Nanobody variants against an archaeal HTH arsR-type domain-containing protein

Target, an HTH arsR-type domain-containing protein from Archaea: MDQESIFIEVFGNNPVMKVLDFLITYQSYDYPLTEIAKNSEVSYSTLQTFWNNLEKNKIVIKTRRIGKSDMYKLNTTNPAVKQLIKLDWNLIKGTELESAI

Starting nanobody, numbered sequentially along its chain: QVQLQESGGGLVQAGGSLRLSCAASGRTSAIFAVGWYRQAPGKEREFVATILWGSYSVYADSVKGRFTISRDNAKNTVYLQMNSLKPEDTAVYYCAAATRRKSSRLISAESYDYWGQGTQVTVSS

Folding the sequences together gives this model.
């Protein structure tokens, strides 16, 4: 049974959002596309239908190459990505803050 | 597998300070949040603070302004700086790590899948 984050609850359980949720959660580390697909519970073929758009718009970046595999992570230097992360934080914080009040 | 070890506890007078450390080893790349909890004798374990993605912090109201959680990027270590300590801060302090995102509620102990052994903090009046 996989997690149901507030991000997925708000934006929907669809392939693009599941991949973004994974990349935001584990933003400290890079992964090959096969691992991103697996951990996001998205088929590799589905991931490939939108991955180029994420890379083209600099939402994700290639960090290194290991053998024949390119490694990728969320591009946390991109201002749009910084706002996306902050949005997720505000959703998380809103849940904790509402409980505290 | 993740292993956590707390250190830095001890006896301190009211108004004093302590700095707790939580050293992580094993599969530390999967850790996205580290939290501190405490348990006084005869009481339930309570939330103290958590740090998400090494940057975003949440504190229990009882410790806001006195405690600071931080992460050392060069080490797999999270710190809890405890200032202006009071006798009611006396407890065993536990660090905990989240590696699987099961819930958005970072103050719930069930969100943390790895726990340290605990370190005693005693604040005398």
């Amino acid at each position: 049974m996989d997690q149901e984050s507030i991000f997925i609850e708000v934006f929907g359980n669809n392939p693009v959002m599941k991949v973004l949720d994974f990349l935001i959660t584990y933003q400290s580390y890079d992964y090959p596309l096969t691992e991103i697909a697996k951990n996001s519970e998205v088929s590799y073929s589905t991931l490939q239908t939108f991955w180029n758009n994420l890379e083209k718009n600099k939402i994700v970046i290639k960090t290194r190459r290991i053998g024949k595999s390119d490694m990728y992570k969320l591009n946390t230097t991109n201002p749009a990505v910084k706002q996306l992360i902050k949005l997720d934080w505000n959703l998380i914080k809103g849940t904790e803050l509402e409980s505290a009040i | 597998q993740v292993q956590l070890q707390e250190s830095g506890g001890g006896l301190v007078q009211a108004g004093g300070s302590l700095r707790l450390s939580c050293a992580a080893s094993g599969r530390t790349s999967a850790i996205f949040a580290v939290g501190w909890y405490r348990q006084a004798p005869g009481k339930e374990r309570e939330f103290v603070a958590t740090i998400l993605w090494g940057s975003y912090s949440v504190y229990a109201d009882s410790v806001k302004g006195r405690f600071t959680i931080s992460r050392d990027n060069a080490k797999n270590t999270v710190y809890l700086q405890m200032n202006s300590l009071k006798p009611e801060d006396t407890a065993v302090y536990y660090c905990a790590a989240a590696t699987r995102r099961k819930s958005s509620r970072l103050i719930s102990a069930e969100s943390y899948d790895y726990w340290g052994q605990g370190t005693q903090v005693t604040v005398s009046s």

Nothing here is measured in a laboratory: all structures and outcomes are computed predictions.

Round 1. Q: The binder's Trp53, in CDR2, hydrogen-bonds to the backbone of target Ile24 and Thr25, and lies against both as well as Gln27, Ile85 and Asp88. Its Arg101, in CDR3, forms salt bridges with target Asp21 and Asp88, touches Ser5 and hydrogen-bonds to Thr25. What does W53H+R101S do? A: The modelled interface deteriorates sharply, and the binder cannot be placed reliably. Either mutation could be responsible. The starting design remains the reference, meaning the best so far, on which each new variant is built.

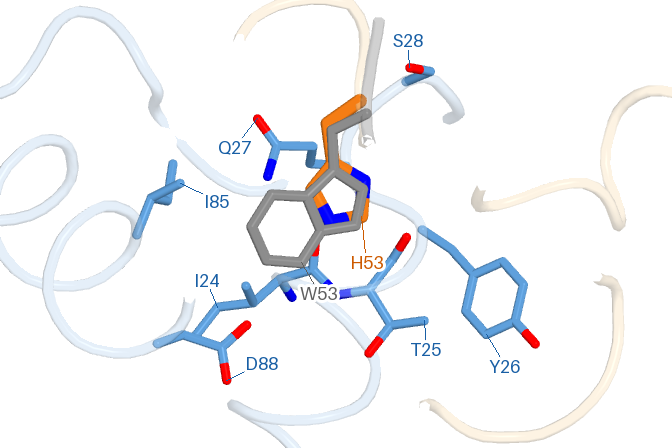
W53H is shown with the old side chain in gray, the new one in orange and target residues, including Ile24, Thr25 and Ile85, in blue. Each close-up shows one of several predicted models, with close polar atoms joined by dashes; a bond that most other predictions lack is treated as absent in the text.

Round 2. Q: What happens when R101N alone replaces the binder arginine that pairs with target Asp21 and Asp88? A: The variant is expected to be a much weaker binder than the reference, and its position on the target is uncertain. Asparagine is polar but short and neutral, so it probably cannot bridge the two carboxylates.

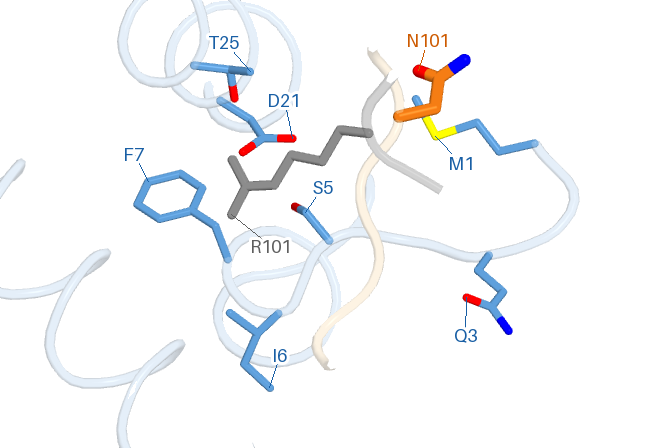
R101N is shown among target residues including Ser5, Asp21 and Thr25.

Round 3. Q: R101D reverses the charge at that same binder position, opposite target Asp21 and Asp88. How does it fare? A: The modelled interface deteriorates severely, leaving no trustworthy contacts to describe. Like asparagine, aspartate lacks arginine's reach and positive charge, and the target's acidic pair may also repel it.

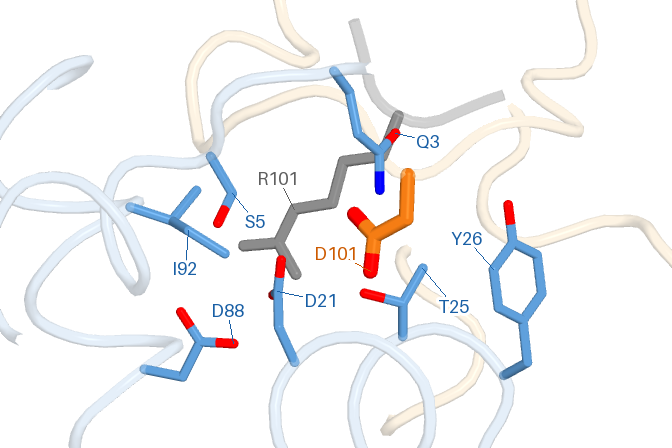
R101D is laid onto the reference pose, near target Asp21, Thr25 and Asp88.

Round 4. Q: In the binder's CDR2, Trp53 bonds to the backbone of target Ile24 and Thr25, while Tyr56 rests against target Trp89. What comes of W53F+Y56L? A: A far weaker binder is expected, with no dependable placement. Phenylalanine has no side-chain hydrogen-bond donor and leucine has no aromatic ring, but this round cannot separate the two effects.

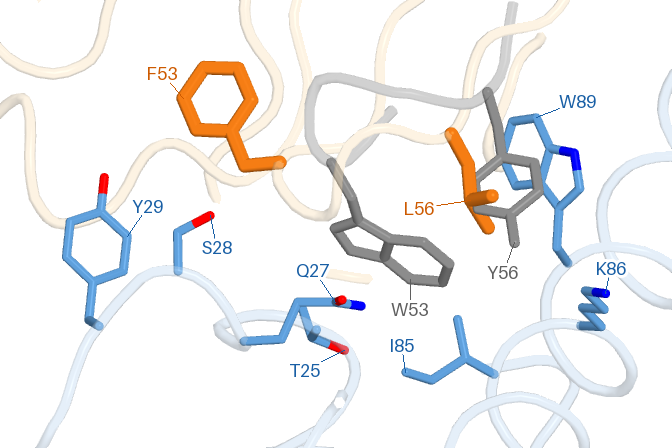
W53F+Y56L is shown with target residues including Thr25, Gln27, Ile85 and Trp89.

Round 5. Q: What does Y56L do by itself, replacing the tyrosine that leans on target Trp89? A: The modelled interface deteriorates greatly, and the arrangement of the complex becomes uncertain. This mutation is therefore damaging even with binder Trp53 intact. A flat ring probably suits the target's indole better than a branched aliphatic side chain does.

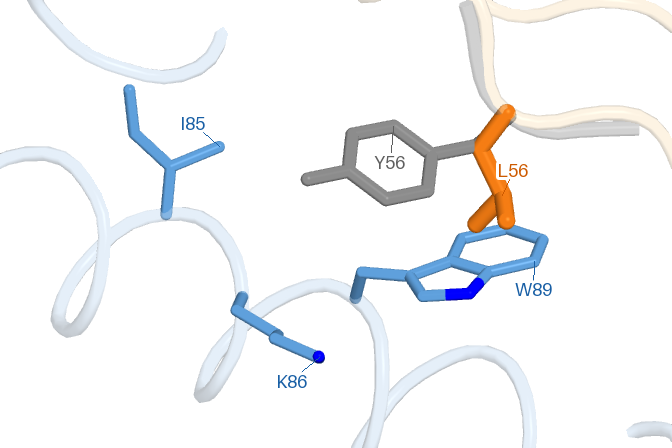
Y56L is laid onto the reference pose, beside target Ile85, Lys86 and Trp89.

Round 6. Q: Ala30, in the binder's CDR1, only grazes target Tyr26. What is the effect of A30R? A: The modelled interface improves, and this variant becomes the reference. Arg30 lies against target Tyr26 and hydrogen-bonds to Tyr31 and Asn39, while binder Trp53 picks up contact with target Ile92. The long side chain seems to reach polar partners that are unavailable to alanine.

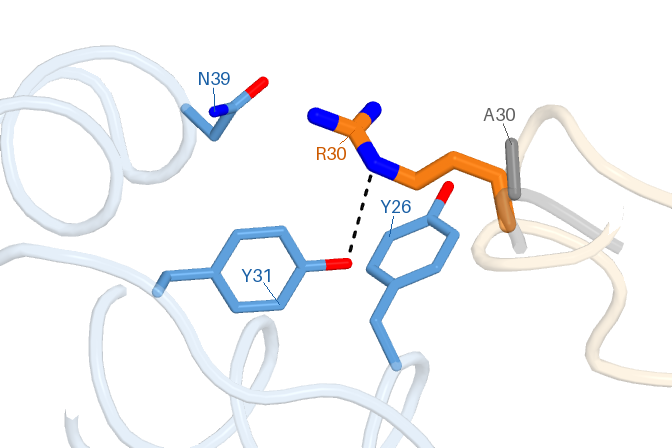
A30R is shown with target Tyr26, Tyr31 and Asn39.

Round 7. Q: The binder's Phe32, also in CDR1, sits against target Thr25 and Tyr26. How does F32V compare? A: It is expected to be a weaker binder and is set aside. Valine touches the same two residues, so no lost partner explains the result. The smaller side chain may simply cover them less fully.

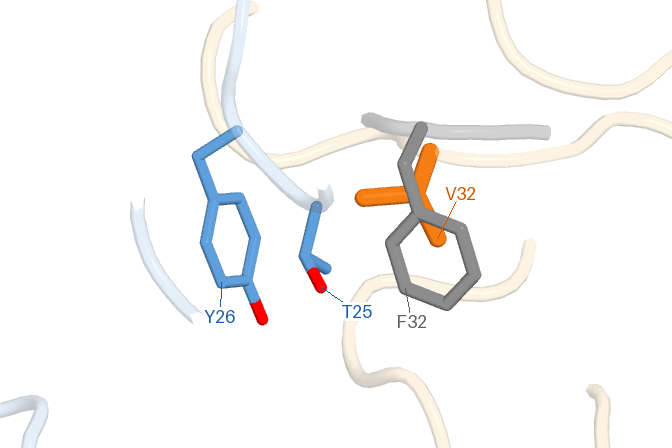
F32V is shown next to target Thr25 and Tyr26.

Round 8. Q: Thr99, in the binder's CDR3, hydrogen-bonds through its backbone to target Tyr26. What follows from T99S? A: The modelled interface is essentially unchanged, and the reference keeps threonine. Serine makes the same bond, which suggests that the main chain does the work here and threonine's methyl group adds little.

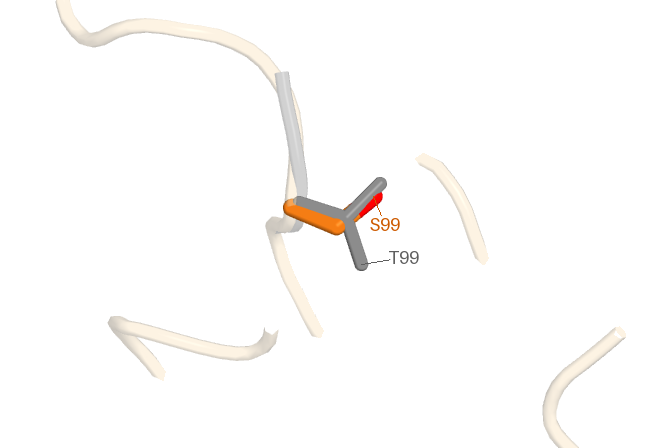
T99S is shown with no target residue close enough to be drawn.

Round 9. Q: Binder Trp53 now touches target Ile92 as well as Ile24, Thr25, Gln27, Ile85 and Asp88. What does W53L bring? A: The modelled interface deteriorates drastically, and no reliable pose emerges. Leucine is hydrophobic, but it probably fills too little of this site, and its side chain cannot hydrogen-bond to the target backbone.

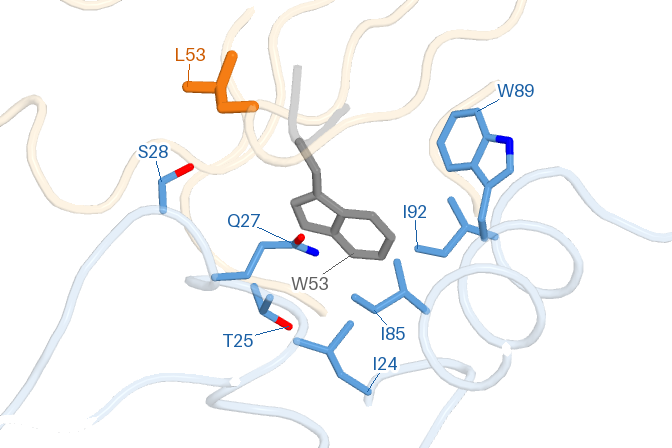
W53L is shown among target residues including Ile24, Thr25, Ile85 and Ile92.

Round 10. Q: Binder Arg30 bonds to target Tyr31 and Asn39, and binder Trp53 to the backbone of target Ile24 and Thr25. How does R30N+W53F turn out? A: This variant is expected to be a much weaker binder, and its contacts cannot be assigned with confidence. Both side chains shrink and could lose their hydrogen bonds, though the share due to R30N is unknown.

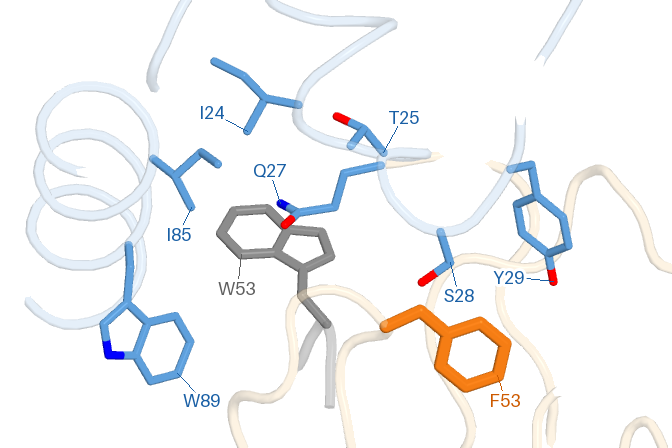
W53F is shown with target residues including Ile24, Thr25, Gln27 and Ile85.

Round 11. Q: Ile107, in the binder's CDR3, lies against target Glu96 and bonds to it through its own backbone. What does I107S change? A: A stronger binder is expected, and I107S joins A30R in the reference. Serine keeps the backbone bond and adds a side-chain hydrogen bond to Glu96, while binder Arg105 gains packing against target Thr95 and Glu96. A small hydroxyl plausibly suits the carboxylate better than a hydrocarbon does.

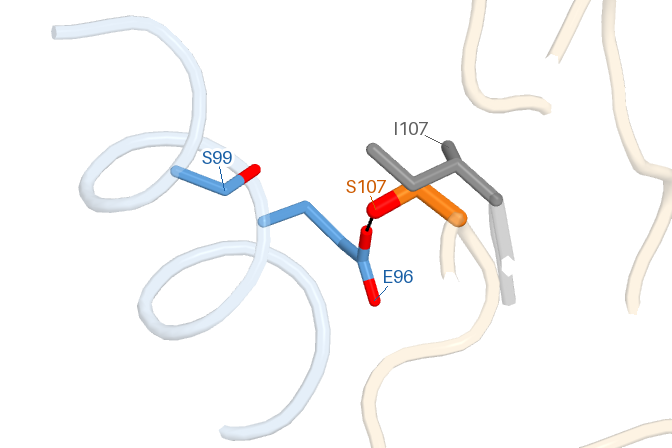
I107S is shown with target Glu96 and Ser99.

Round 12. Q: What happens when F32D puts an acid in place of the binder ring that covers target Thr25 and Tyr26? A: The modelled interface deteriorates steeply, with no credible docking arrangement. Together with the milder loss for valine, this suggests that the site favors a broad nonpolar surface and tolerates a small charged group poorly.

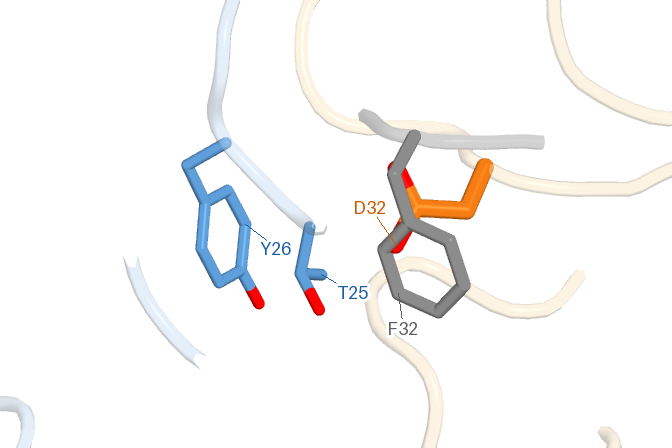
F32D is shown beside target Thr25 and Tyr26.

Round 13. Q: Y56W enlarges the binder's aromatic side chain against target Trp89. How does the design respond? A: It is expected to be a weaker binder, so tyrosine stays. Trp56 still meets target Trp89 and also reaches Lys86, so the contacts alone do not account for the decline. Since leucine fares worse still, the position may prefer a ring of about tyrosine's size.

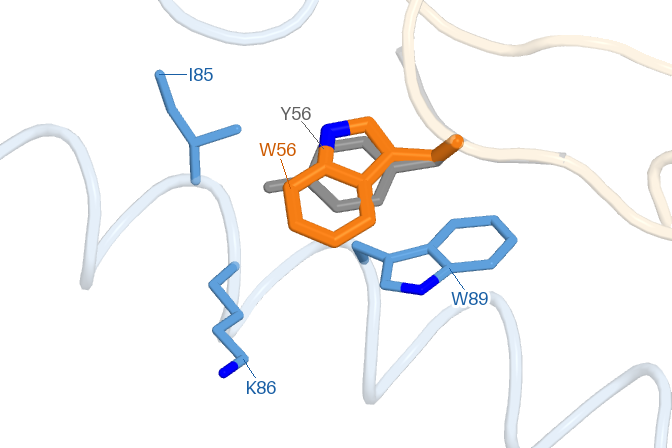
Y56W is shown with target Ile85, Lys86 and Trp89.

Round 14. Q: In the reference, Val58 of the binder's CDR2 touches target Trp89 and Glu96. What results from V58A? A: The modelled interface holds about level, and the mutation is not kept. Ala58 contacts target Trp89 and Leu97. Binder Phe47, Leu52 and Tyr56 gain contact with target Leu97, Ile92 and Ile85 respectively, while binder Phe32 loses target Tyr26 and binder Arg105 loses target Thr95. These shifts may cancel out.

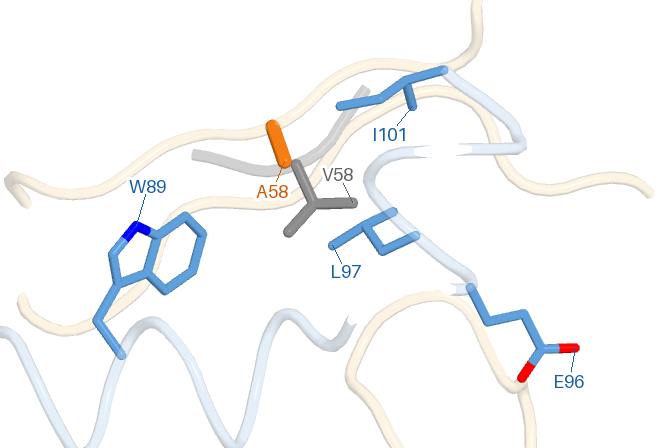
V58A is shown with target Trp89, Glu96, Leu97 and Ile101.

Round 15. Q: Binder Trp53 hydrogen-bonds to the target backbone at Ile24 and Thr25, whereas binder Ser57 only brushes target Trp89. What does W53F+S57T do? A: The variant is expected to be a far weaker binder. Phe53 still meets target Ile24, Thr25, Gln27 and Ile85, but loses the hydrogen bonds and the contact with Asp88 and Ile92. Binder Thr57 remains peripheral, so W53F is the likelier cause, although it is not tested alone.

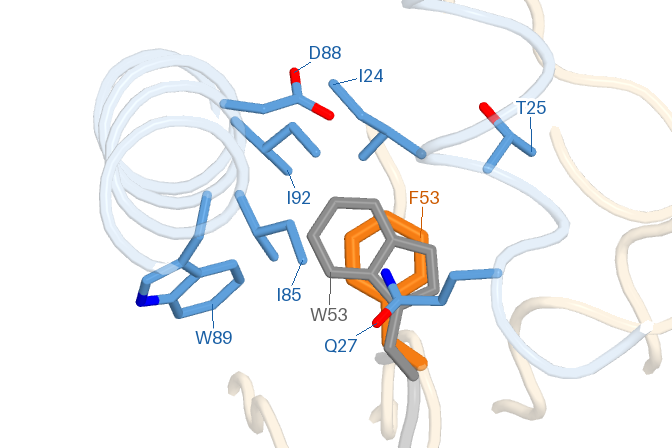
W53F is shown among target residues including Ile24, Thr25, Asp88 and Ile92.

Round 16. Q: Thr28, in the binder's CDR1, makes only glancing contact with target Tyr29. How does T28W fare? A: The modelled interface deteriorates greatly. Trp28 settles against Tyr29, and binder Leu52 and Tyr56 gain contact with target Ile92 and Ile85, but binder Arg101 loses its hydrogen bond to target Thr25. The bulky ring may shift the binder, though these changes hardly explain so large a drop.

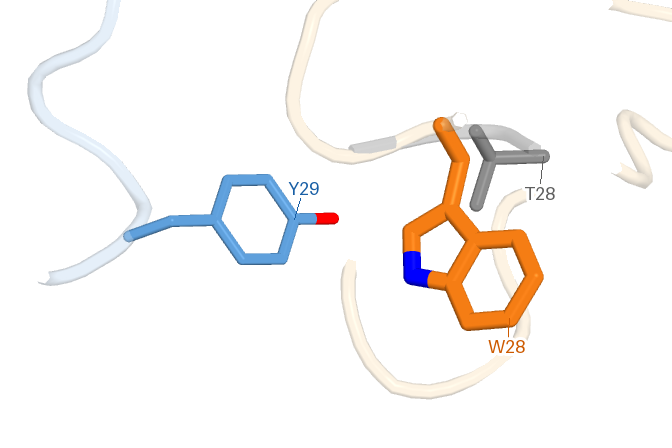
T28W is shown next to target Tyr29.

Round 17. Q: Binder Val58 rests on target Trp89 and Glu96, and Lys102 in CDR3 skims target Gln3, Glu4 and Ser5. What is the effect of V58L+K102S? A: The modelled interface improves, and both mutations pass into the reference. Leu58 keeps the same partners and Ser102 stays at the fringe, so the contacts offer no clear explanation. Leucine may fill the space more snugly, but neither mutation can be credited separately.

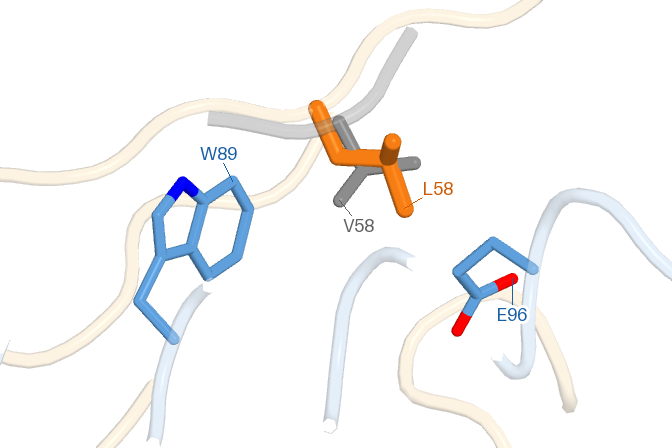
V58L is shown with target Trp89 and Glu96.

Round 18. Q: Binder Ser107 hydrogen-bonds to target Glu96 through both backbone and side chain. What comes of S107R? A: A weaker binder is expected, and serine is retained. Arg107 keeps the backbone bond, lies against Glu96 and forms a salt bridge with it, which makes the decline hard to read from contacts. Since isoleucine also trails serine, small size may matter more here than charge pairing.

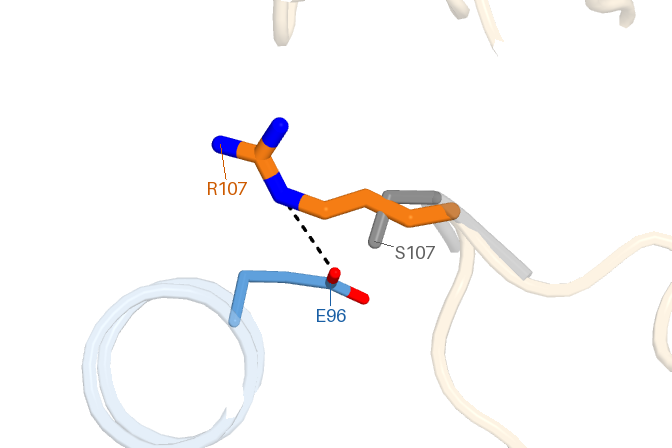
S107R is shown beside target Glu96.

The best design overall comes from round 17 and carries A30R+V58L+K102S+I107S. Its interface is predicted with confidence, and it is expected to be a much stronger binder than the starting nanobody.

Final sequence: QVQLQESGGGLVQAGGSLRLSCAASGRTSRIFAVGWYRQAPGKEREFVATILWGSYSLYADSVKGRFTISRDNAKNTVYLQMNSLKPEDTAVYYCAAATRRSSSRLSSAESYDYWGQGTQVTVSS

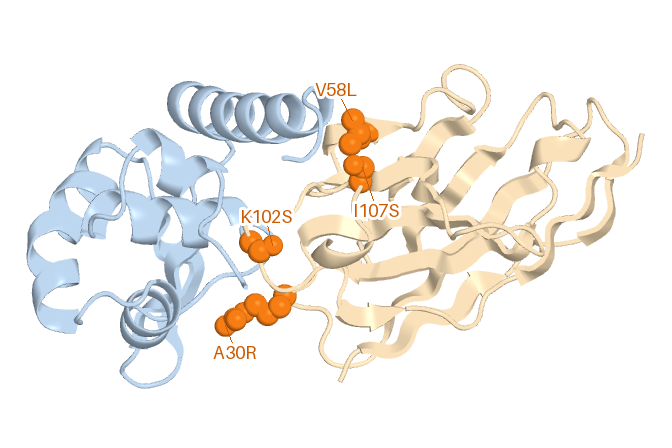
The whole final complex is shown with the target in pale blue, the binder in pale orange and the side chains that differ from the start as orange spheres.

The predictions favor a binder anchored by Trp53, Tyr56 and Arg101. Tryptophan at 53 offers both a broad surface for target Ile24, Ile85 and Ile92 and a donor for the target backbone. Tyrosine at 56 suits target Trp89 better than either leucine or tryptophan. Arginine at 101 supplies the length and positive charge to engage target Asp21 and Asp88.

Around that core, they favor phenylalanine at binder position 32 against target Thr25 and Tyr26, arginine at 30 reaching target Tyr31 and Asn39, and a small hydrogen-bonding serine at 107 beside target Glu96. Binder Leu58 and Ser102 are supported only as a pair, while position 99 accepts threonine or serine. The changes to avoid in the binder are shrinking 53 or 32, shortening and neutralizing 101, placing an acid at 32 or 101, and adding bulk at 28 or 107. An extra contact, even a salt bridge, does not by itself make a better modelled interface.